The target was the flagellar protein FliT from Burkholderia: MNERPLRSECDEFSAAYEAGITSVCRRYDDQTPEVTLASESARLDVLAAVLRRDSMAAPGAARMSDDERAIMLEILADTASVVRRLAQLNEAYVTRLQSRDSARPPQL

The starting binder was this nanobody: EVQLVESGGGLVQPGGSLRLSCAASRFTFSDFFMYWVRQAPGKGLEWVSEISPKSGDTKYPDSVKGRFTISRDNAKNTLYLQMNSLRPEDTAVYYCAKDNPFVEGPSLDYRGQGTLVTVSS

Backbone model:
């Protein structure tokens, strides 16, 4: 029953855990590319909005430290890369769902 | 974490039939392509069957086409493989596998422990 975790997708989306932020390893065990693309795109929008508001904060307002901002920017960049790859995978997946052709590559 | 548990393997004579089952849990079974793959003694893995989500379209390699039938019961989260006209070369450990749509092509990231089918006179 104890199967190895799916680390190939996690390794691709991992961020610097040792820097004290929550792991960004994303598990897609129960998602399709279209659902995941929608949620990651929404996450990208939120991350960008938070960073923009912080950069435009009034003098004297609380702001992220330089270290915190650098980590947030790394997460943003990782999320953008994830969204780009998900778009490619979703296109391929939609094609698979619509295929009536029995000529599927048989190899593992 | 995805769980897949195969059952129904055993010893059968050539020309016989056997039905394998795979109980799936901890994911939305109906949303994913499902597979049967097998590994004969001393050989690599061979894809045996594929069934699409929801619509249930099926695909088979020439080696089993016409003899094997994959099916799914989405209400019971169970995948089946009906194997007919079994031959000694069908002897293998059979694995149930769930598609990983985030990689290209079939993968073994999501598979059970397997069930042994032995075809021998």
């Amino acid at each position: 029953m104890n199967e190895r975790p799916l680390r190939s997708e996690c390794d691709e989306f991992s961020a610097a855990y040792e820097a004290g932020i929550t792991s960004v390893c994303r598990r897609y065990d129960d998602q399709t590319p279209e659902v995941t693309l929608a949620s990651e795109s929404a996450r990208l929008d939120v991350l960008a909005a938070v960073l923009r508001r912080d950069s435009m904060a009034a003098p004297g307002a609380a702001r992220m430290s330089d270290d915190e901002r650098a980590i947030m920017l790394e997460i943003l960049a990782d999320t953008a890369s994830v969204v780009r790859r998900l778009a490619q995978l979703n296109e391929a997946y939609v094609t698979r769902l619509q295929s009536r052709d029995s000529a599927r590559p048989p190899q593992l | 974490e995805v769980q897949l548990v195969e059952s129904g393997g055993g010893l059968v004579q050539p020309g016989g039939s056997l039905r394998l089952s795979c109980a799936a849990s901890r994911f939305t079974f109906s949303d994913f392509f499902m597979y049967w793959v097998r590994q004969a003694p001393g050989k690599g893995l061979e894809w045996v069957s594929e069934i699409s989500p929801k619509s249930g379209d099926t695909k088979y390699p020439d080696s089993v086409k016409g003899r094997f039938t994959i099916s799914r019961d989405n209400a019971k989260n169970t995948l089946y493989l009906q194997m007919n006209s079994l031959r000694p070369e069908d002897t293998a450990v059979y694995y149930c596998a769930k598609d990983n749509p985030f990689v290209e092509g079939p993968s073994l990231d999501y598979r059970g422990q397997g069930t042994l089918v032995t075809v021998s006179s």

Let's begin with the site. FliT offered a loop around D29 and D30, a helical surface including P33, T36, Y93, R96 and L97, and a tail ending at L108. The nanobody's CDR1 and CDR3 loops met the target's loop and helices, CDR2 touched the target's L97, and the framework joined CDR3 against the tail.

Residues are numbered sequentially along each chain, without an antibody numbering scheme. Every structure and binding outcome you will meet here was computed rather than measured.

## Variant 1: F32→H

The mutation F32→H, in CDR1, was predicted to make the nanobody bind more weakly. Phenylalanine had rested against the target's D30 and Q31, whereas with histidine the binder could not be placed reliably. The smaller, more polar ring may have covered that loop less well.

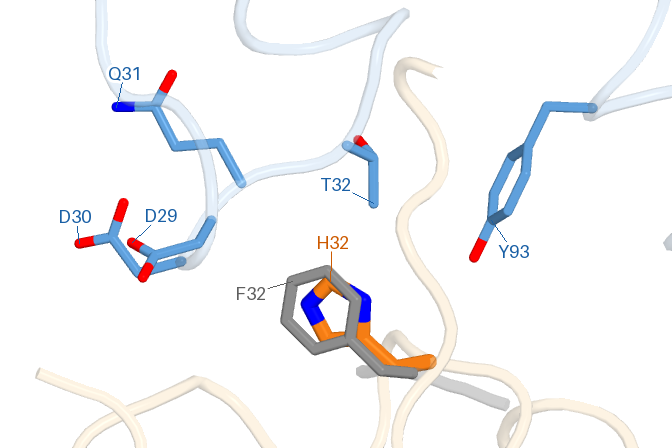
F32→H is shown near the target's D30, Q31 and T32, with the old side chain gray, the new one orange and target residues blue. Here and below, any dashes link polar atoms that lie close in one sampled model; the discussion ignores those that don't recur across predictions.

## Variant 2: F32→S

At the same position, F32→S also gave a poorer predicted binder than the start. Serine removed the ring that had touched the target's D30 and Q31, and the arrangement of the complex was again uncertain. Together, these variants suggested a preference for a large nonpolar side chain.

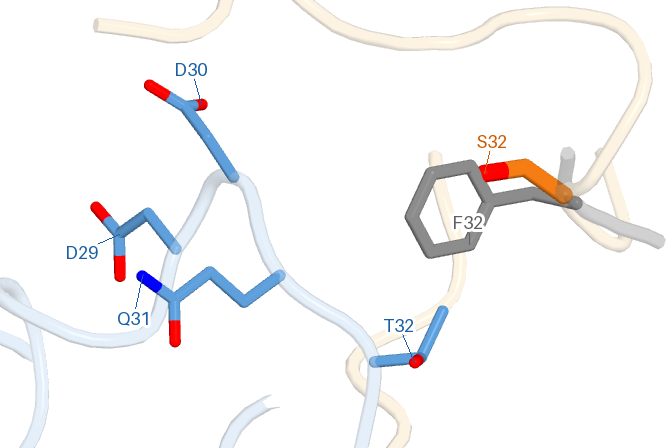
F32→S is shown beside the target's D29, D30, Q31 and T32.

## Variant 3: Y35→E

With Y35→E in CDR1, predicted binding stayed about the same. Tyrosine's hydrogen bond to the target's R96 gave way to salt bridges with R96 and R104. The binder shifted, its E50 also paired with the target's R96, and its V2 left the target's D29. Extra charge pairs brought no net benefit, perhaps because charged groups pay to shed water, and we kept tyrosine.

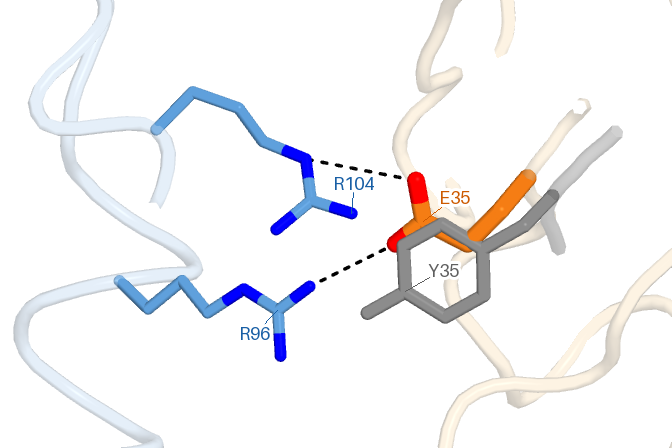
Y35→E appears with the target's R96 and R104.

## Variant 4: T28→S

T28→S, also in CDR1, was expected to bind about as well as the start. Threonine had hydrogen-bonded to the target's D30 through both backbone and side chain, while serine only grazed it. The binder shifted and gained contacts with the target's P105 and P106, which may have compensated. Threonine stayed.

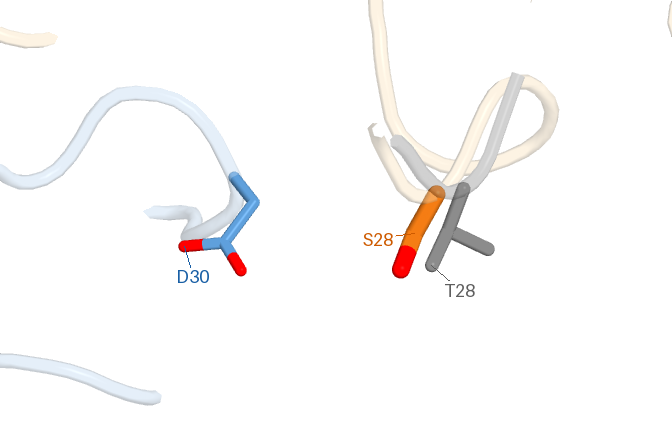
T28→S is drawn next to the target's D30.

## Variant 5: F27→M

The CDR1 mutation F27→M produced a poorer predicted binder. Phenylalanine had lain against the target's D30, but methionine left no dependable picture of the complex. A rigid ring might support this loop better than a flexible chain.

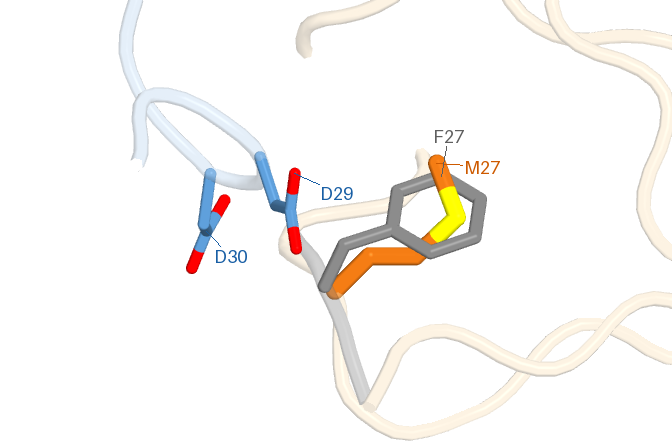
F27→M is overlaid on the earlier design's pose, near the target's D29 and D30.

## Variant 6: D99→E

In CDR3, D99→E was predicted to bind more weakly. Aspartate had formed a salt bridge with the target's R96, and with glutamate the binder's placement became uncertain. Since the charge was unchanged, the extra length was a plausible cause.

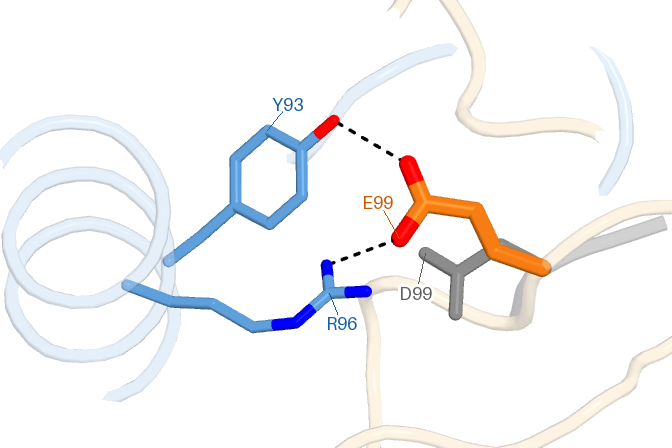
D99→E is shown with the target's Y93 and R96.

## Variant 7: S52→N

S52→N, in CDR2, was predicted to bind more tightly. Serine had made no consistent contact, whereas asparagine hydrogen-bonded to the backbone of the target's L97, probably because its amide reached farther. The binder also shifted, bringing its K54 against that leucine and its E104 into a salt bridge with the target's R85. This became the best design so far.

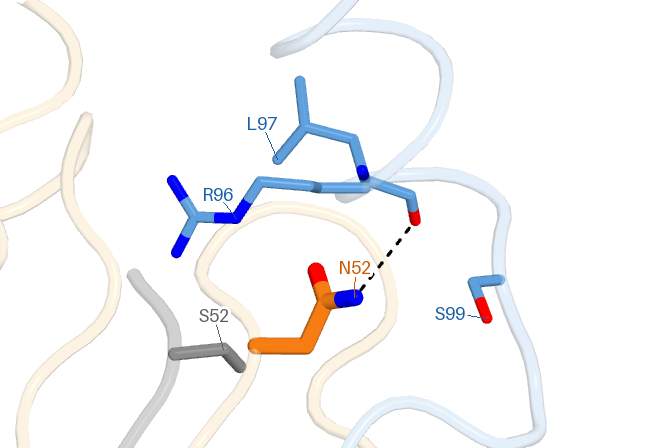
S52→N appears beside the target's R96, L97 and S99.

## Variant 8: L108→V

Adding L108→V in CDR3 gave a better predicted binder. Like leucine, valine touched the target's own L108, but it also made a backbone-to-backbone hydrogen bond with the target's Q107. Valine branches close to the backbone and favors an extended chain, which may have suited lying alongside the tail.

Among other changes, the backbone of the binder's F33 gained a hydrogen bond to the target's Y93, while the binder's F32 lost touch with the target's D30. We carried V108 forward with N52.

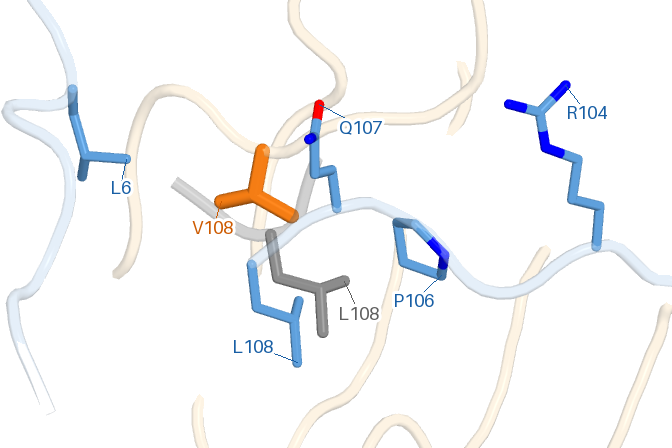
The binder's L108→V is shown with the target's P106, Q107 and L108.

## Variant 9: F102→P

F102→P, in CDR3, was expected to be a far weaker binder. Phenylalanine had nestled among the target's Y28, Q31, T32, P33, T36, L86 and L89. With proline, no reliable arrangement emerged. Its small ring probably could not fill that space, and may also have bent the loop.

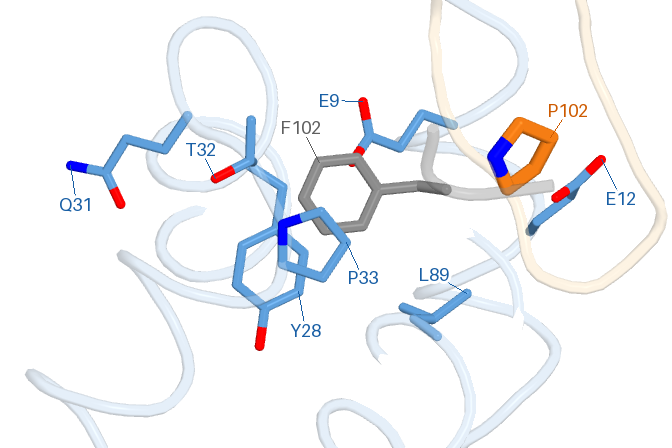
F102→P is drawn among target residues including Y28, Q31, T32, P33 and L89.

## Variant 10: P106→V

Farther along CDR3, P106→V was predicted to bind more weakly. The binder's proline had touched the target's R96 and P106 and shared a backbone hydrogen bond with its Q107. Valine lay against the target's R104, P105 and P106 without that bond. The binder's D109 also came near the target's like-charged D29. Proline's rigidity may have held the loop in a more suitable shape.

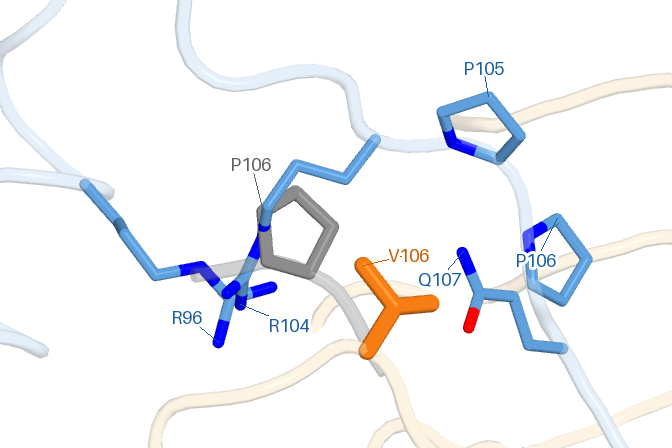
The binder's P106→V appears with the target's R96 and R104 through Q107.

## Variant 11: V108→I

V108→I left predicted binding essentially unchanged. Isoleucine rested on the target's P106, giving up valine's contacts with the target's Q107 and L108. So the backbone bond to Q107 seemed dispensable, and what mattered at this CDR3 position may have been the branching that isoleucine shares with valine. We kept valine.

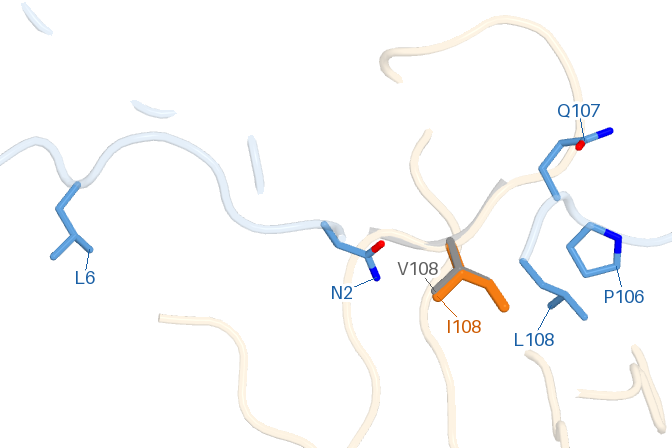
The binder's V108→I is shown near the target's P106, Q107 and L108.

## Variant 12: F102→Y

With F102→Y in CDR3, the nanobody was expected to be a stronger binder. The ring still sat against the target's Y28, P33, T36, L86 and L89. Tyrosine added hydrogen bonds to the target's T36 and to the backbone of its Y28, Q31 and T32, though not necessarily all at once. The hydroxyl appeared to satisfy polar groups bordering an otherwise greasy pocket. Y102 joined N52 and V108 in the best design so far.

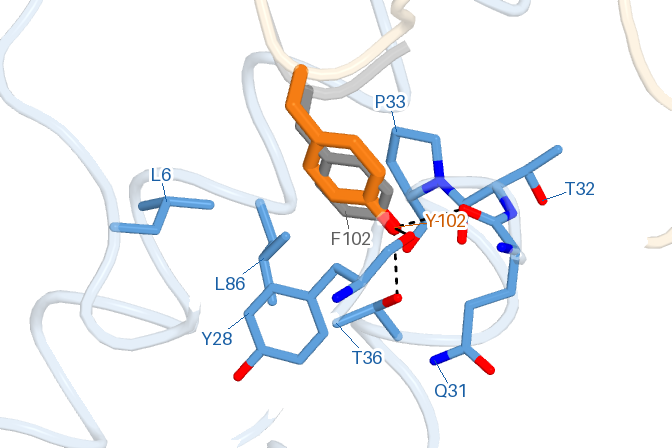
F102→Y is drawn with the target's Y28, Q31, T32, P33, T36 and L86.

## Variant 13: N52→S

Restoring serine in CDR2 with N52→S gave a poorer predicted binder. The hydrogen bond to the backbone of the target's L97 disappeared, and a new contact between the binder's W47 and the target's A103 apparently did not make up for it. This supported the idea that asparagine's reach mattered.

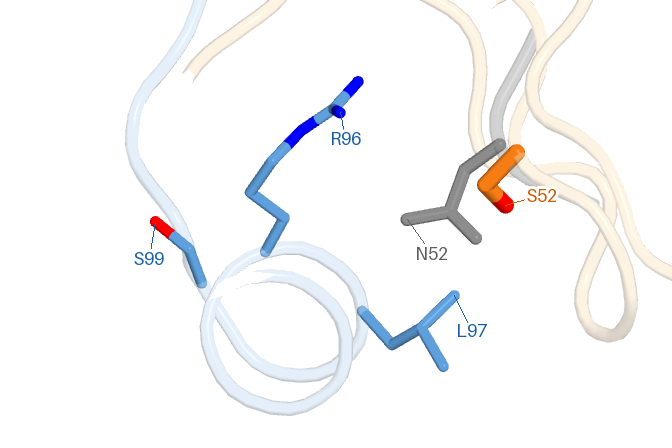
N52→S appears near the target's R96, L97 and S99.

## Variant 14: D99→G

The CDR3 variant D99→G was predicted to bind more weakly. Glycine lost the salt bridge to the target's R96, although the binder's E50 picked one up. Hydrogen bonds from the CDR1 backbone to the target's D30 and Y93 also vanished. Taken with the glutamate result, this suggested that the exact placement of the charge counted.

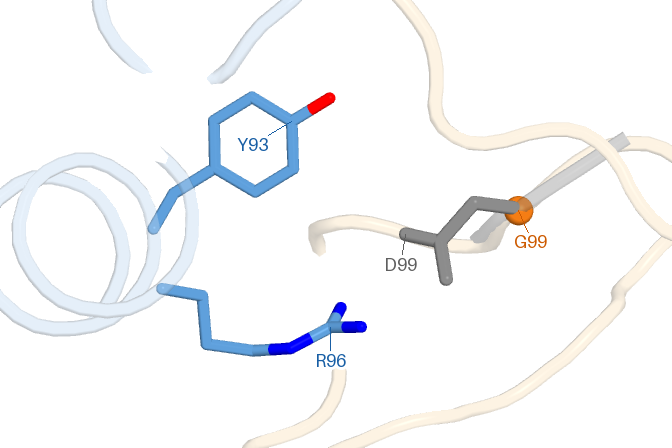
D99→G is shown beside the target's Y93 and R96.

## Variant 15: D31→N

D31→N, in CDR1, was a comparable predicted binder and was not kept. Its backbone still hydrogen-bonded to the target's Y93. Contact with the target's T32 was lost, while the binder's T28 gained a hydrogen bond to the target's Q31. The negative charge here seemed to matter little.

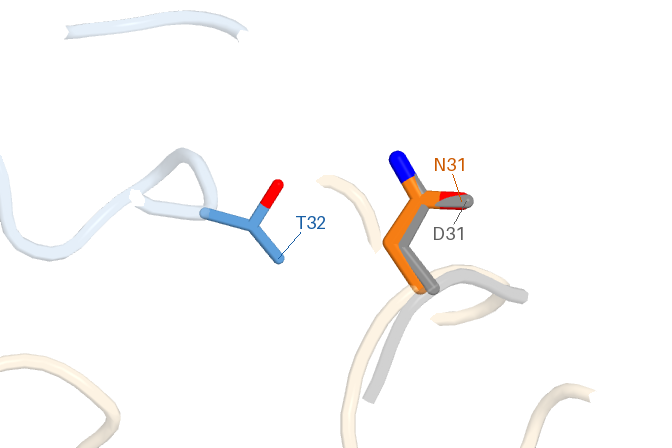
D31→N is drawn next to the target's T32.

## Variant 16: F33→S

F33→S, in CDR1, was predicted to bind far more weakly. Phenylalanine had pressed against the target's Y93, R96 and L97, with its backbone bonded to Y93. Serine merely brushed Y93 and L97, and the binder's Y35 lost its hydrogen bond to the target's R96. The broad ring had probably anchored CDR1 on this helix.

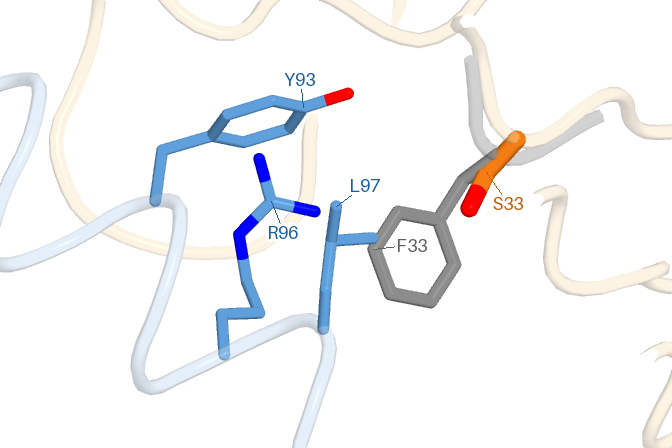
F33→S appears with the target's Y93, R96 and L97.

## The overall best design

The best design carried S52→N, L108→V and F102→Y: EVQLVESGGGLVQPGGSLRLSCAASRFTFSDFFMYWVRQAPGKGLEWVSEINPKSGDTKYPDSVKGRFTISRDNAKNTLYLQMNSLRPEDTAVYYCAKDNPYVEGPSVDYRGQGTLVTVSS

It was a far better predicted binder than the start, although confidence in its modelled interface was only moderate.

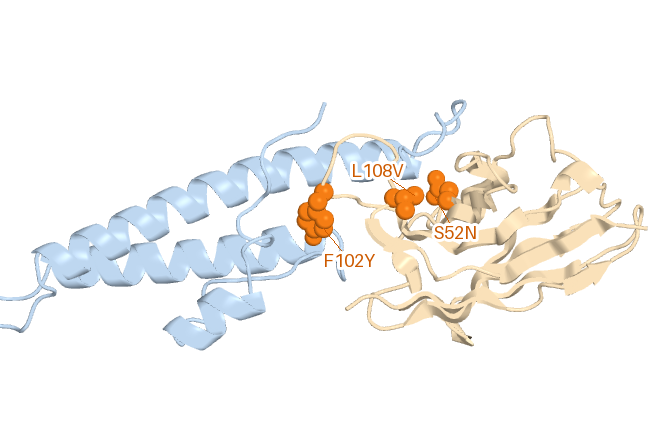
The whole final complex is shown with the target pale blue, the binder pale orange, and the binder's N52, Y102 and V108 side chains as orange spheres.

So what did FliT want from a binder? The predictions favored aromatic anchors: tyrosine at binder position 102, combining packing with hydrogen bonds near the target's Y28 and T36, and phenylalanine at 33, against the target's Y93, R96 and L97. They also favored the binder's F27 and F32 beside the target's D30 loop.

Around those anchors, the preferred binder had asparagine at 52 to reach the target's backbone, aspartate at 99 to meet the target's R96, and proline at 106 with valine or isoleucine at 108 along the tail. Binder positions 28, 31 and 35 each tolerated the one substitution tried. The predictions argued against lengthening or removing the acid at 99, shortening 52 or putting valine at 106, and most strongly against giving up the aromatic rings at 33 and 102.